A site built to handle phosphate presents a binder with a mixed surface. On this target, a phosphohistidine phosphatase from the Bacteroidota/Chlorobiota group, arginines, lysines and histidines lie among acidic and aromatic side chains. Any polar group that a binder covers gives up water and needs a partner in return.

Target sequence: MKKLIVLRHSKSSWKDHSLLDYERPLNKRGNTDGKKMSKFIRKFISSVDLLISSSSERTRLTSQYFQNEIEFKNSFFTKKLYHASSKEIIKNLCGIESKVKSVLLVGHNPGITEFINKTSEINIFNLPTTGIVIINYPIKSWSELDIKIGSVELIKFPKEI

Starting binder, a 63-residue miniprotein: MDEFKYSLDFDDLISFKFKKGTSGLRRLAKIIYDENKADGDPDFTYETFEEFFEAVEEYLEQF

The two are predicted to dock like this:
Amino acid sequence: MKKLIVLRHSKSSWKDHSLLDYERPLNKRGNTDGKKMSKFIRKFISSVDLLISSSSERTRLTSQYFQNEIEFKNSFFTKKLYHASSKEIIKNLCGIESKVKSVLLVGHNPGITEFINKTSEINIFNLPTTGIVIINYPIKSWSELDIKIGSVELIKFPKEI
Amino acid sequence: MDEFKYSLDFDDLISFKFKKGTSGLRRLAKIIYDENKADGDPDFTYETFEEFFEAVEEYLEQF
Repeated sequence: MKKLIVLRHSKSSWKDHSLLDYERPLNKRGNTDGKKMSKFIRKFISSVDLLISSSSERTRLTSQYFQNEIEFKNSFFTKKLYHASSKEIIKNLCGIESKVKSVLLVGHNPGITEFINKTSEINIFNLPTTGIVIINYPIKSWSELDIKIGSVELIKFPKEI
Repeated sequence: MDEFKYSLDFDDLISFKFKKGTSGLRRLAKIIYDENKADGDPDFTYETFEEFFEAVEEYLEQF
């Protein structure tokens, strides 16, 4: 059994018009939601084996809220997940070592929404900013991720708490 | 469509591969604009939707 926590970055800022999209940080609501959602998830999950995230500023800053509340054995940030398709997300997750049992994935739409719909029992139109879906896959190795449909343990959005 | 009642961000606009100025792109960008205005963030300084939409179009050129 493998557990995947899927997280979309928090709401981004438009304050500094000179920044590239890769560089845009969180806005006020984004910071509020990141703090709120990380404290909520801590009630159910105290430690995770691996954080894997897009390396964009907004995904890094969102990840920091969760790193402050939850213990991660390892963290990995990569540009390969920056606006990654669902196929590219699967490819990156399939390479994770079998000893890793739980993963927090931080990424971008539409890839993470499409990934959830392809690999789990649910079909959602859109994962909102700071939205979380927890999926349990009946697999022994992450290389099997694309073969079996995961069951959804939790769906939670900032506006619900 | 009520499916857009949840929080949106710029990456939702990239996904649709809209041409500049299409009604679909404008509609989604308007949702983002309205959410930012309703949030009252002093750092969101666009006075009109059209100013915001021009910035959206410039960002989309990066993709």

Every structure and every effect on binding described here is computed by a predictive model, and none is measured. Each candidate is made from the working design, the best so far, and compared with it.

The first candidate combines S23E and Q62E, a predicted gain. Binder position 23, in helix 3, has no lasting contact with the target before or after. In helix 4, Gln62 grazes the target's Asp21, whereas Glu62 also brushes Leu20 and Tyr82. These light contacts explain little, and neither swap can take sole credit. Both enter the working design.

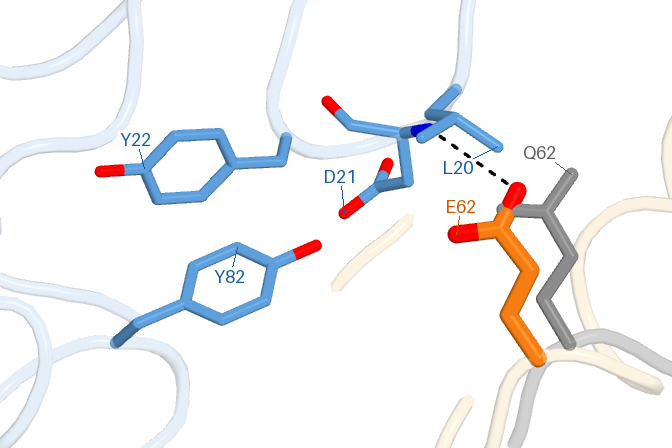
Q62E near target Leu20, Asp21, Tyr22 and Tyr82, with the old side chain gray, the new one orange and the target's residues blue. Throughout, dashed lines are the polar contacts of just the one model drawn; the discussion ignores those that don't recur across predictions.

E58R with E62F is far less likely to bind, by the model. Glu58 had formed a hydrogen bond to the target's His17, and the variant yields no reliable pose to inspect. Removing two acids and adding an arginine may be unwelcome beside so basic a site.

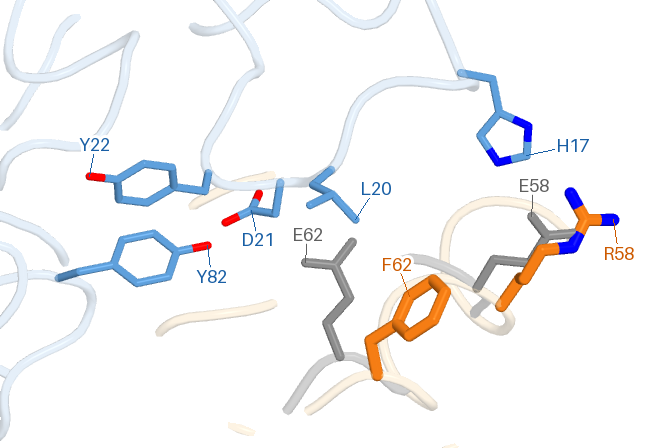
E58R and E62F, laid onto the earlier pose, near target His17, Leu20, Asp21, Tyr22 and Tyr82.

On its own, E58Q is predicted to strengthen binding. The hydrogen bond to target His17 dwindles to a glancing contact, so the contacts do not account for the gain, though they suggest that this bond is dispensable. Gln58 joins the working design.

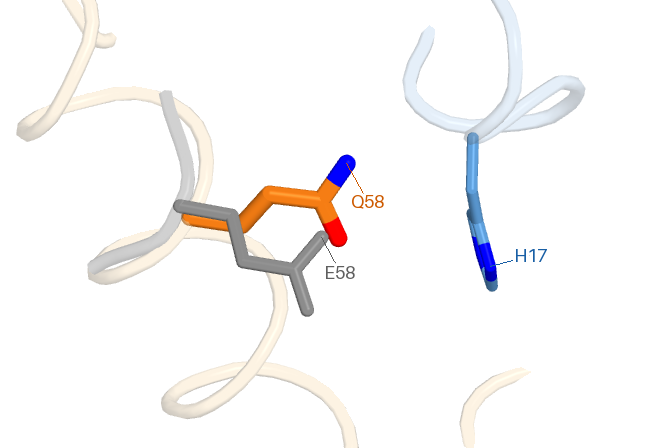
E58Q beside target His17.

Reversing an earlier swap with E62Q gives a predicted loss. Glu62 by now forms a hydrogen bond to the backbone of target Asp21, and Gln62 does too, but the binder's Val56 stops resting against target Trp14. A carboxylate may hold helix 4 in a better position than an amide of the same size does. Glu62 stays.

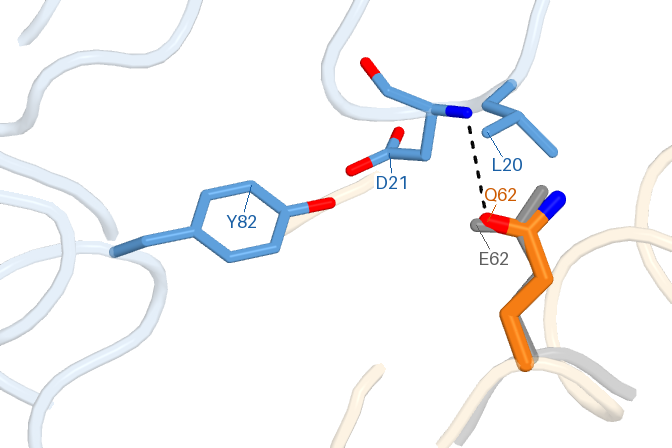
E62Q near target Leu20, Asp21 and Tyr82.

In helix 2, D12K is expected to reduce affinity sharply. Asp12 forms a salt bridge with the target's Arg8 and a hydrogen bond with Asn109; with lysine there, the model cannot place the binder with confidence. The likely cause is that a positive charge now faces the arginine.

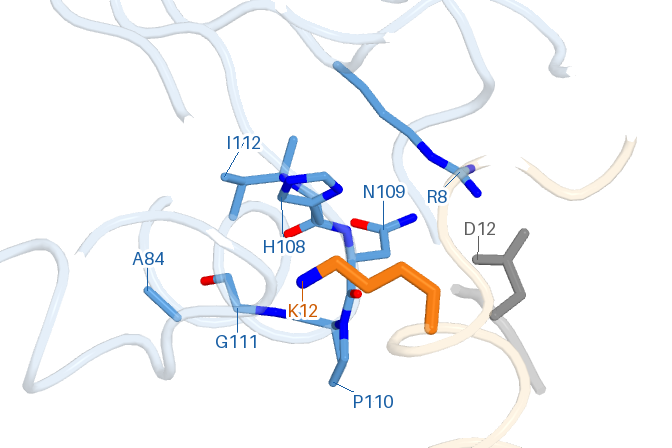
D12K, laid onto the earlier pose, near target Arg8, His108, Asn109 and Pro110.

The pair D12S and D43S is also far inferior by the score. Both acids had salt bridges, Asp12 with target Arg8 and the loop residue Asp43 with target Lys15, and no dependable pose remains. Serine can form hydrogen bonds but cannot offset a charge, although the separate cost of each swap is unknown.

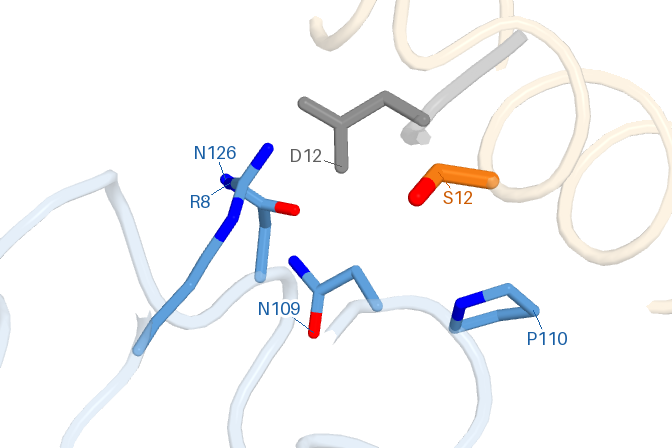
D12S near target Arg8, Asn109, Pro110 and Asn126.

Y6H together with I14P brings a large predicted loss. Tyr6, in helix 1, had lain against the target's Pro128 and Phe157, and Ile14 against His83. The new pose is too uncertain to read. Histidine offers less nonpolar surface, and proline may distort helix 2, so either could be responsible.

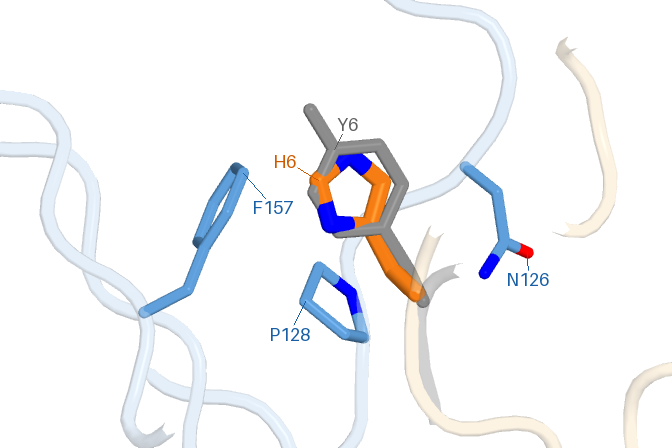
Y6H near target Asn126, Pro128 and Phe157.

A candidate carrying I14N and E62F is predicted to weaken binding greatly, again without a trustworthy pose. It puts a polar amide where isoleucine met target His83, and a ring where glutamate bonded to the backbone of target Asp21. Each swap removes the chemistry suited to the old contact.

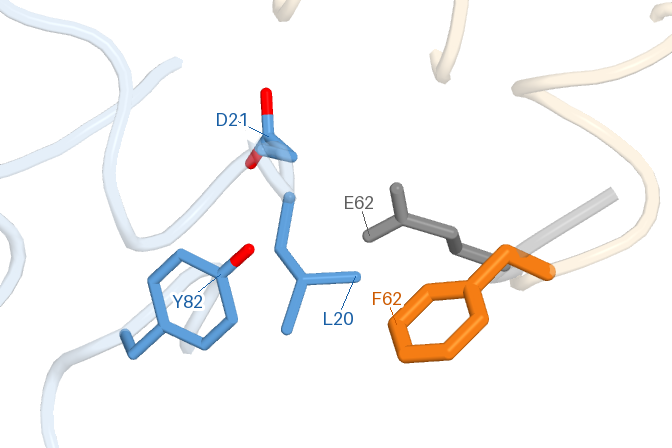
E62F near target Leu20, Asp21 and Tyr82.

With Y6F and A55S, predicted binding is essentially unchanged. The ring at position 6 moves from the target's Pro128 and Phe157 to Phe125 and Asn126, while position 55 gives up a faint contact with target Trp14. In this setting the tyrosine hydroxyl appears unnecessary. The working design keeps Tyr6 and Ala55.

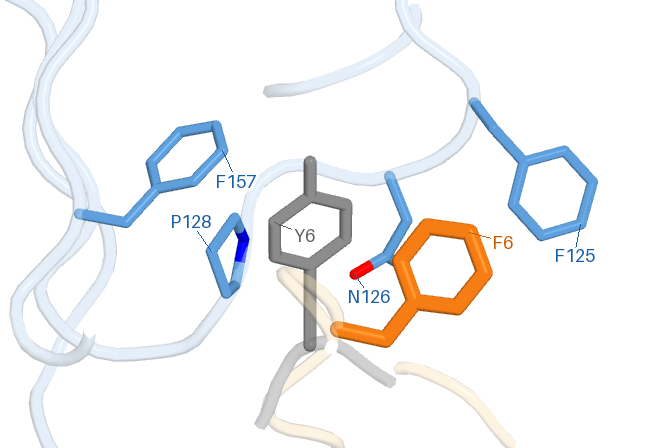
Y6F among target Phe125, Asn126, Pro128 and Phe157.

Combining D11K and D12W makes the binder much less likely to bind, by the model. Like Asp12, Asp11 pairs with target Arg8; it also forms hydrogen bonds to His9 and the Asn109 backbone and sits against His108. The two carboxylates plausibly stand in for phosphate in this pocket. A cation and a bulky ring cannot play that part, and no credible pose emerges.

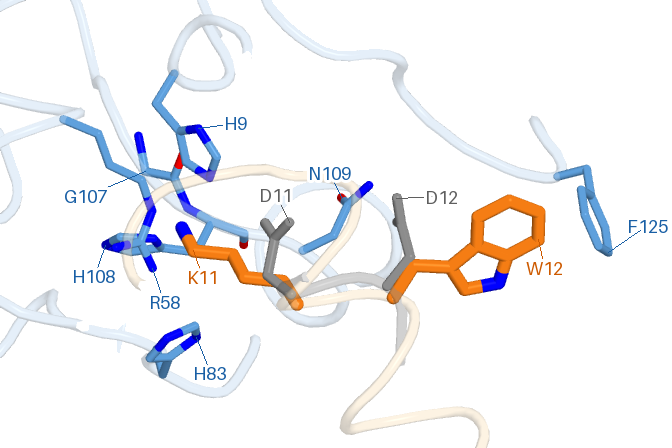
D11K and D12W, laid onto the earlier pose, near target His9, His83, His108, Asn109 and Phe125.

S15M with F52Y is expected to lower affinity substantially. The local contacts survive, with loop position 15 against target Pro110 and position 52, in helix 4, against target Trp14. Elsewhere, however, the binder's Asn36, Asp39 and Asp41 lose hold of the target's Asn27, Arg29 and Lys28, respectively. The added bulk may shift the binder enough to loosen that edge.

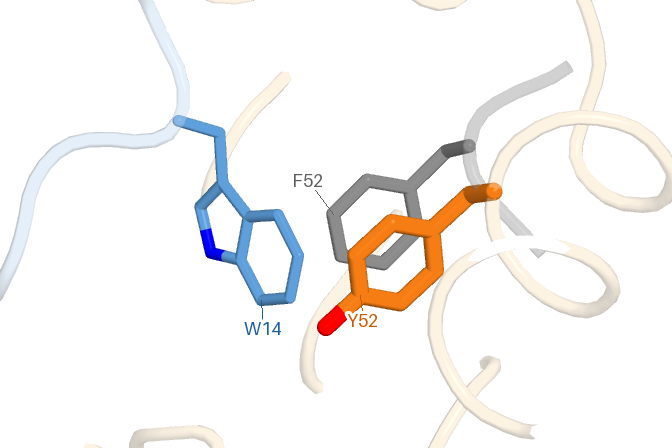
F52Y beside target Trp14.

The single swap Y59F produces a large predicted loss. Tyr59, in helix 4, lies against the target's Trp14, Leu20, Asp21 and Arg24 and forms a hydrogen bond to the backbone of Leu19. Phe59 retains only the contact with Asp21. Since just the hydroxyl is removed, a hydrogen bond donor seems to be what fixes this side chain in place.

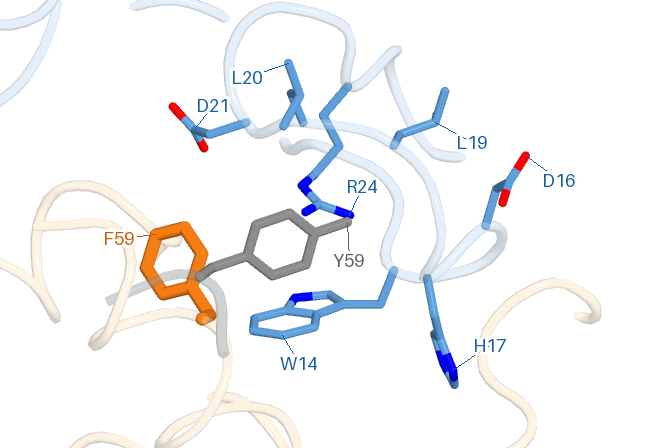
Y59F near target Trp14, Leu19, Leu20, Asp21 and Arg24.

Tested alone, I14N is far inferior by the score. Asn14 only skims target His83, which isoleucine had packed against, and the binder's Asp39 and Asp41 lose their contacts with target Arg29 and Lys28. This swap is thus sufficient for a large predicted loss, probably because the histidine ring is better covered by a branched hydrocarbon.

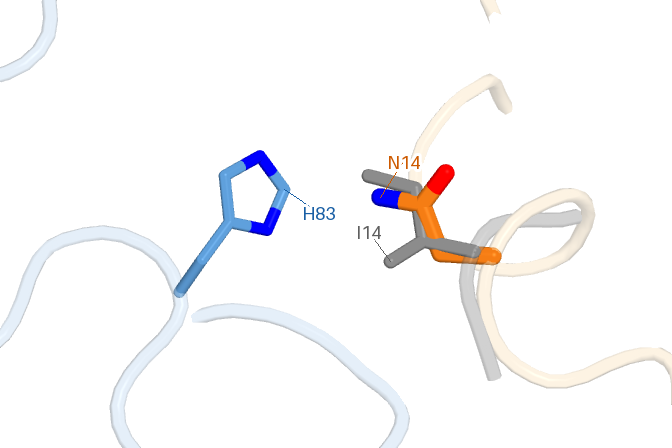
I14N beside target His83.

The swaps N36D and F44I are predicted to weaken binding. In helix 3, position 36 exchanges a hydrogen bond with target Asn27 for a salt bridge with Lys11, while Ile44 fails to keep the loop contact that Phe44 made with target Trp14. The binder's Asp41 moves from target Lys28 to Asn27, Asp43 gains hydrogen bonds, and Ser7 and Asp39 lose contacts. The new polar bonds apparently do not repay what is given up.

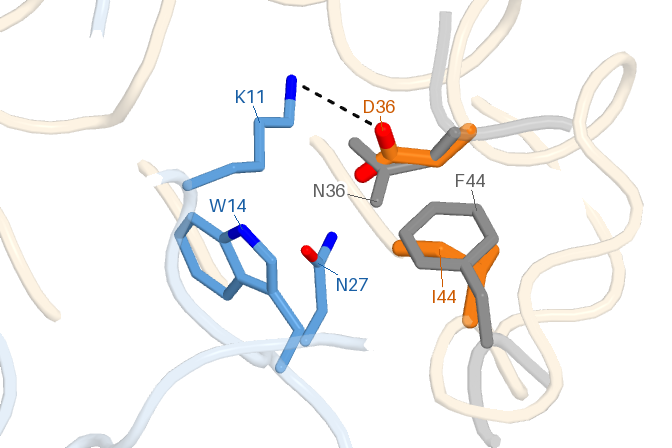
N36D and F44I near target Lys11, Trp14 and Asn27.

S7G with Y59K is expected to enhance affinity greatly. Gly7, in helix 1, lacks the serine's side-chain bond to target Thr129, but keeps the backbone-to-backbone bond and adds one from its backbone to target Arg8. Lys59 gives up contact with target Leu20 and Arg24, yet still lies against Trp14 and Asp21 and preserves the hydrogen bond to Leu19 that phenylalanine could not make.

Helix 1 also gains contacts, with Glu3 reaching target Phe157, Phe4 reaching Asn126 and the Tyr6 backbone bonding to Arg29. A few others lapse, including the salt bridge from Glu35 to target Lys11. Glycine may let the helix settle closer while lysine supplies the donor at position 59, but their shares cannot be separated. Both pass into the working design.

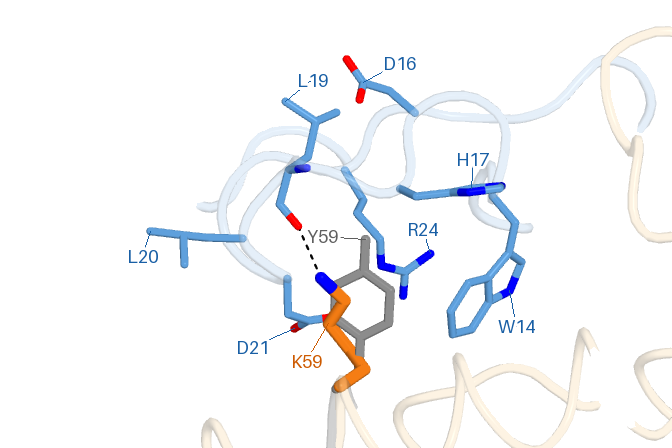
Y59K near target Trp14, Leu19, Leu20, Asp21 and Arg24.

G7S with E35Q is less likely to bind, by the model. Ser7 forms hydrogen bonds with target Lys11 and Thr129, but the backbone bond to Arg8 disappears. In helix 3, Glu35 had been paired with target Arg29, whereas neutral Gln35 bonds to Lys11. Despite some new contacts nearby, the binder's Glu3 and Phe4 part from target Phe157, Phe125 and Asn126. This fits a preference for glycine, although the lost salt bridge could matter as well.

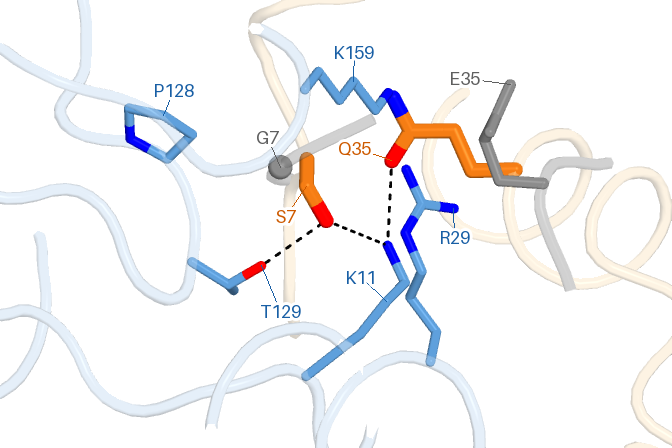
G7S and E35Q near target Lys11, Arg29, Pro128, Thr129 and Lys159.

For E3M with Y6W, the predicted loss is large. In the working design Tyr6 lies against the target's Arg29, Asp33, Pro158 and Lys159, with a hydrogen bond to Asp33 and backbone bonds to Lys11 and Arg29. Trp6 merely brushes target Lys11 and Trp14, Met3 loses Glu3's contact with Phe157, and the binder's Asn36 releases target Asn27. The larger ring may not fit, though either swap could have dislodged helix 1.

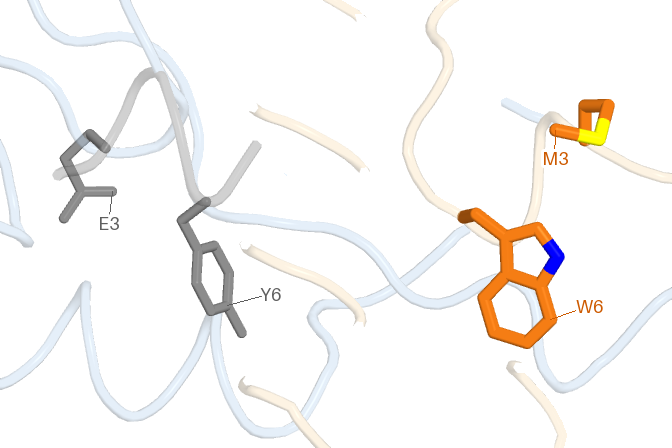
Y6W and E3M, with the old binder laid onto the new pose and no target residue close enough to be drawn.

The best design overall is the candidate that introduced S7G and Y59K, which also carries S23E, E58Q and Q62E. It is far superior to the start by the score, and its predicted interface is confident.

Final sequence: MDEFKYGLDFDDLISFKFKKGTEGLRRLAKIIYDENKADGDPDFTYETFEEFFEAVEQKLEEF

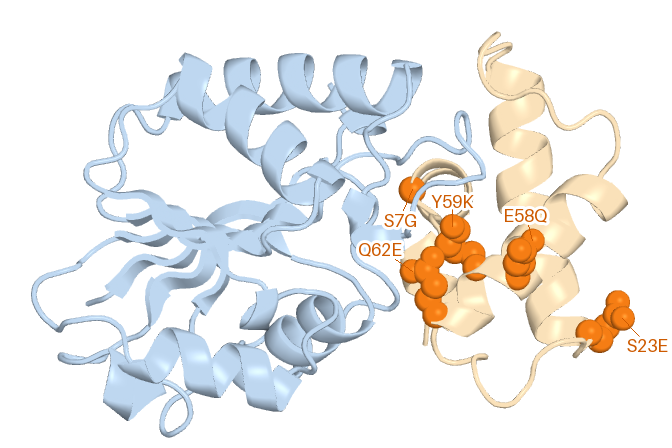
The final complex, with the target pale blue, the binder pale orange and the side chains that differ from the start as orange spheres.

The predictions favor a binder that places Asp11 and Asp12 against the target's Arg8 and Asn109, with a nonpolar Ile14 on His83. Around target Trp14, the favored design sets Phe10, Phe44, Phe52 and Val56, and position 59 appears to need a long side chain that can donate a hydrogen bond to the Leu19 backbone. Glutamate is preferred to glutamine at 62, and the reverse at 58. With less certainty, because they were changed only in pairs, the predictions support Gly7 near target Thr129, tyrosine or possibly phenylalanine at 6, and acids at 35 and 43 facing target Arg29 and Lys15. They argue against a positive charge at 12, stripping acids from the pocket, asparagine or proline at 14, and a side chain with no donor at 59.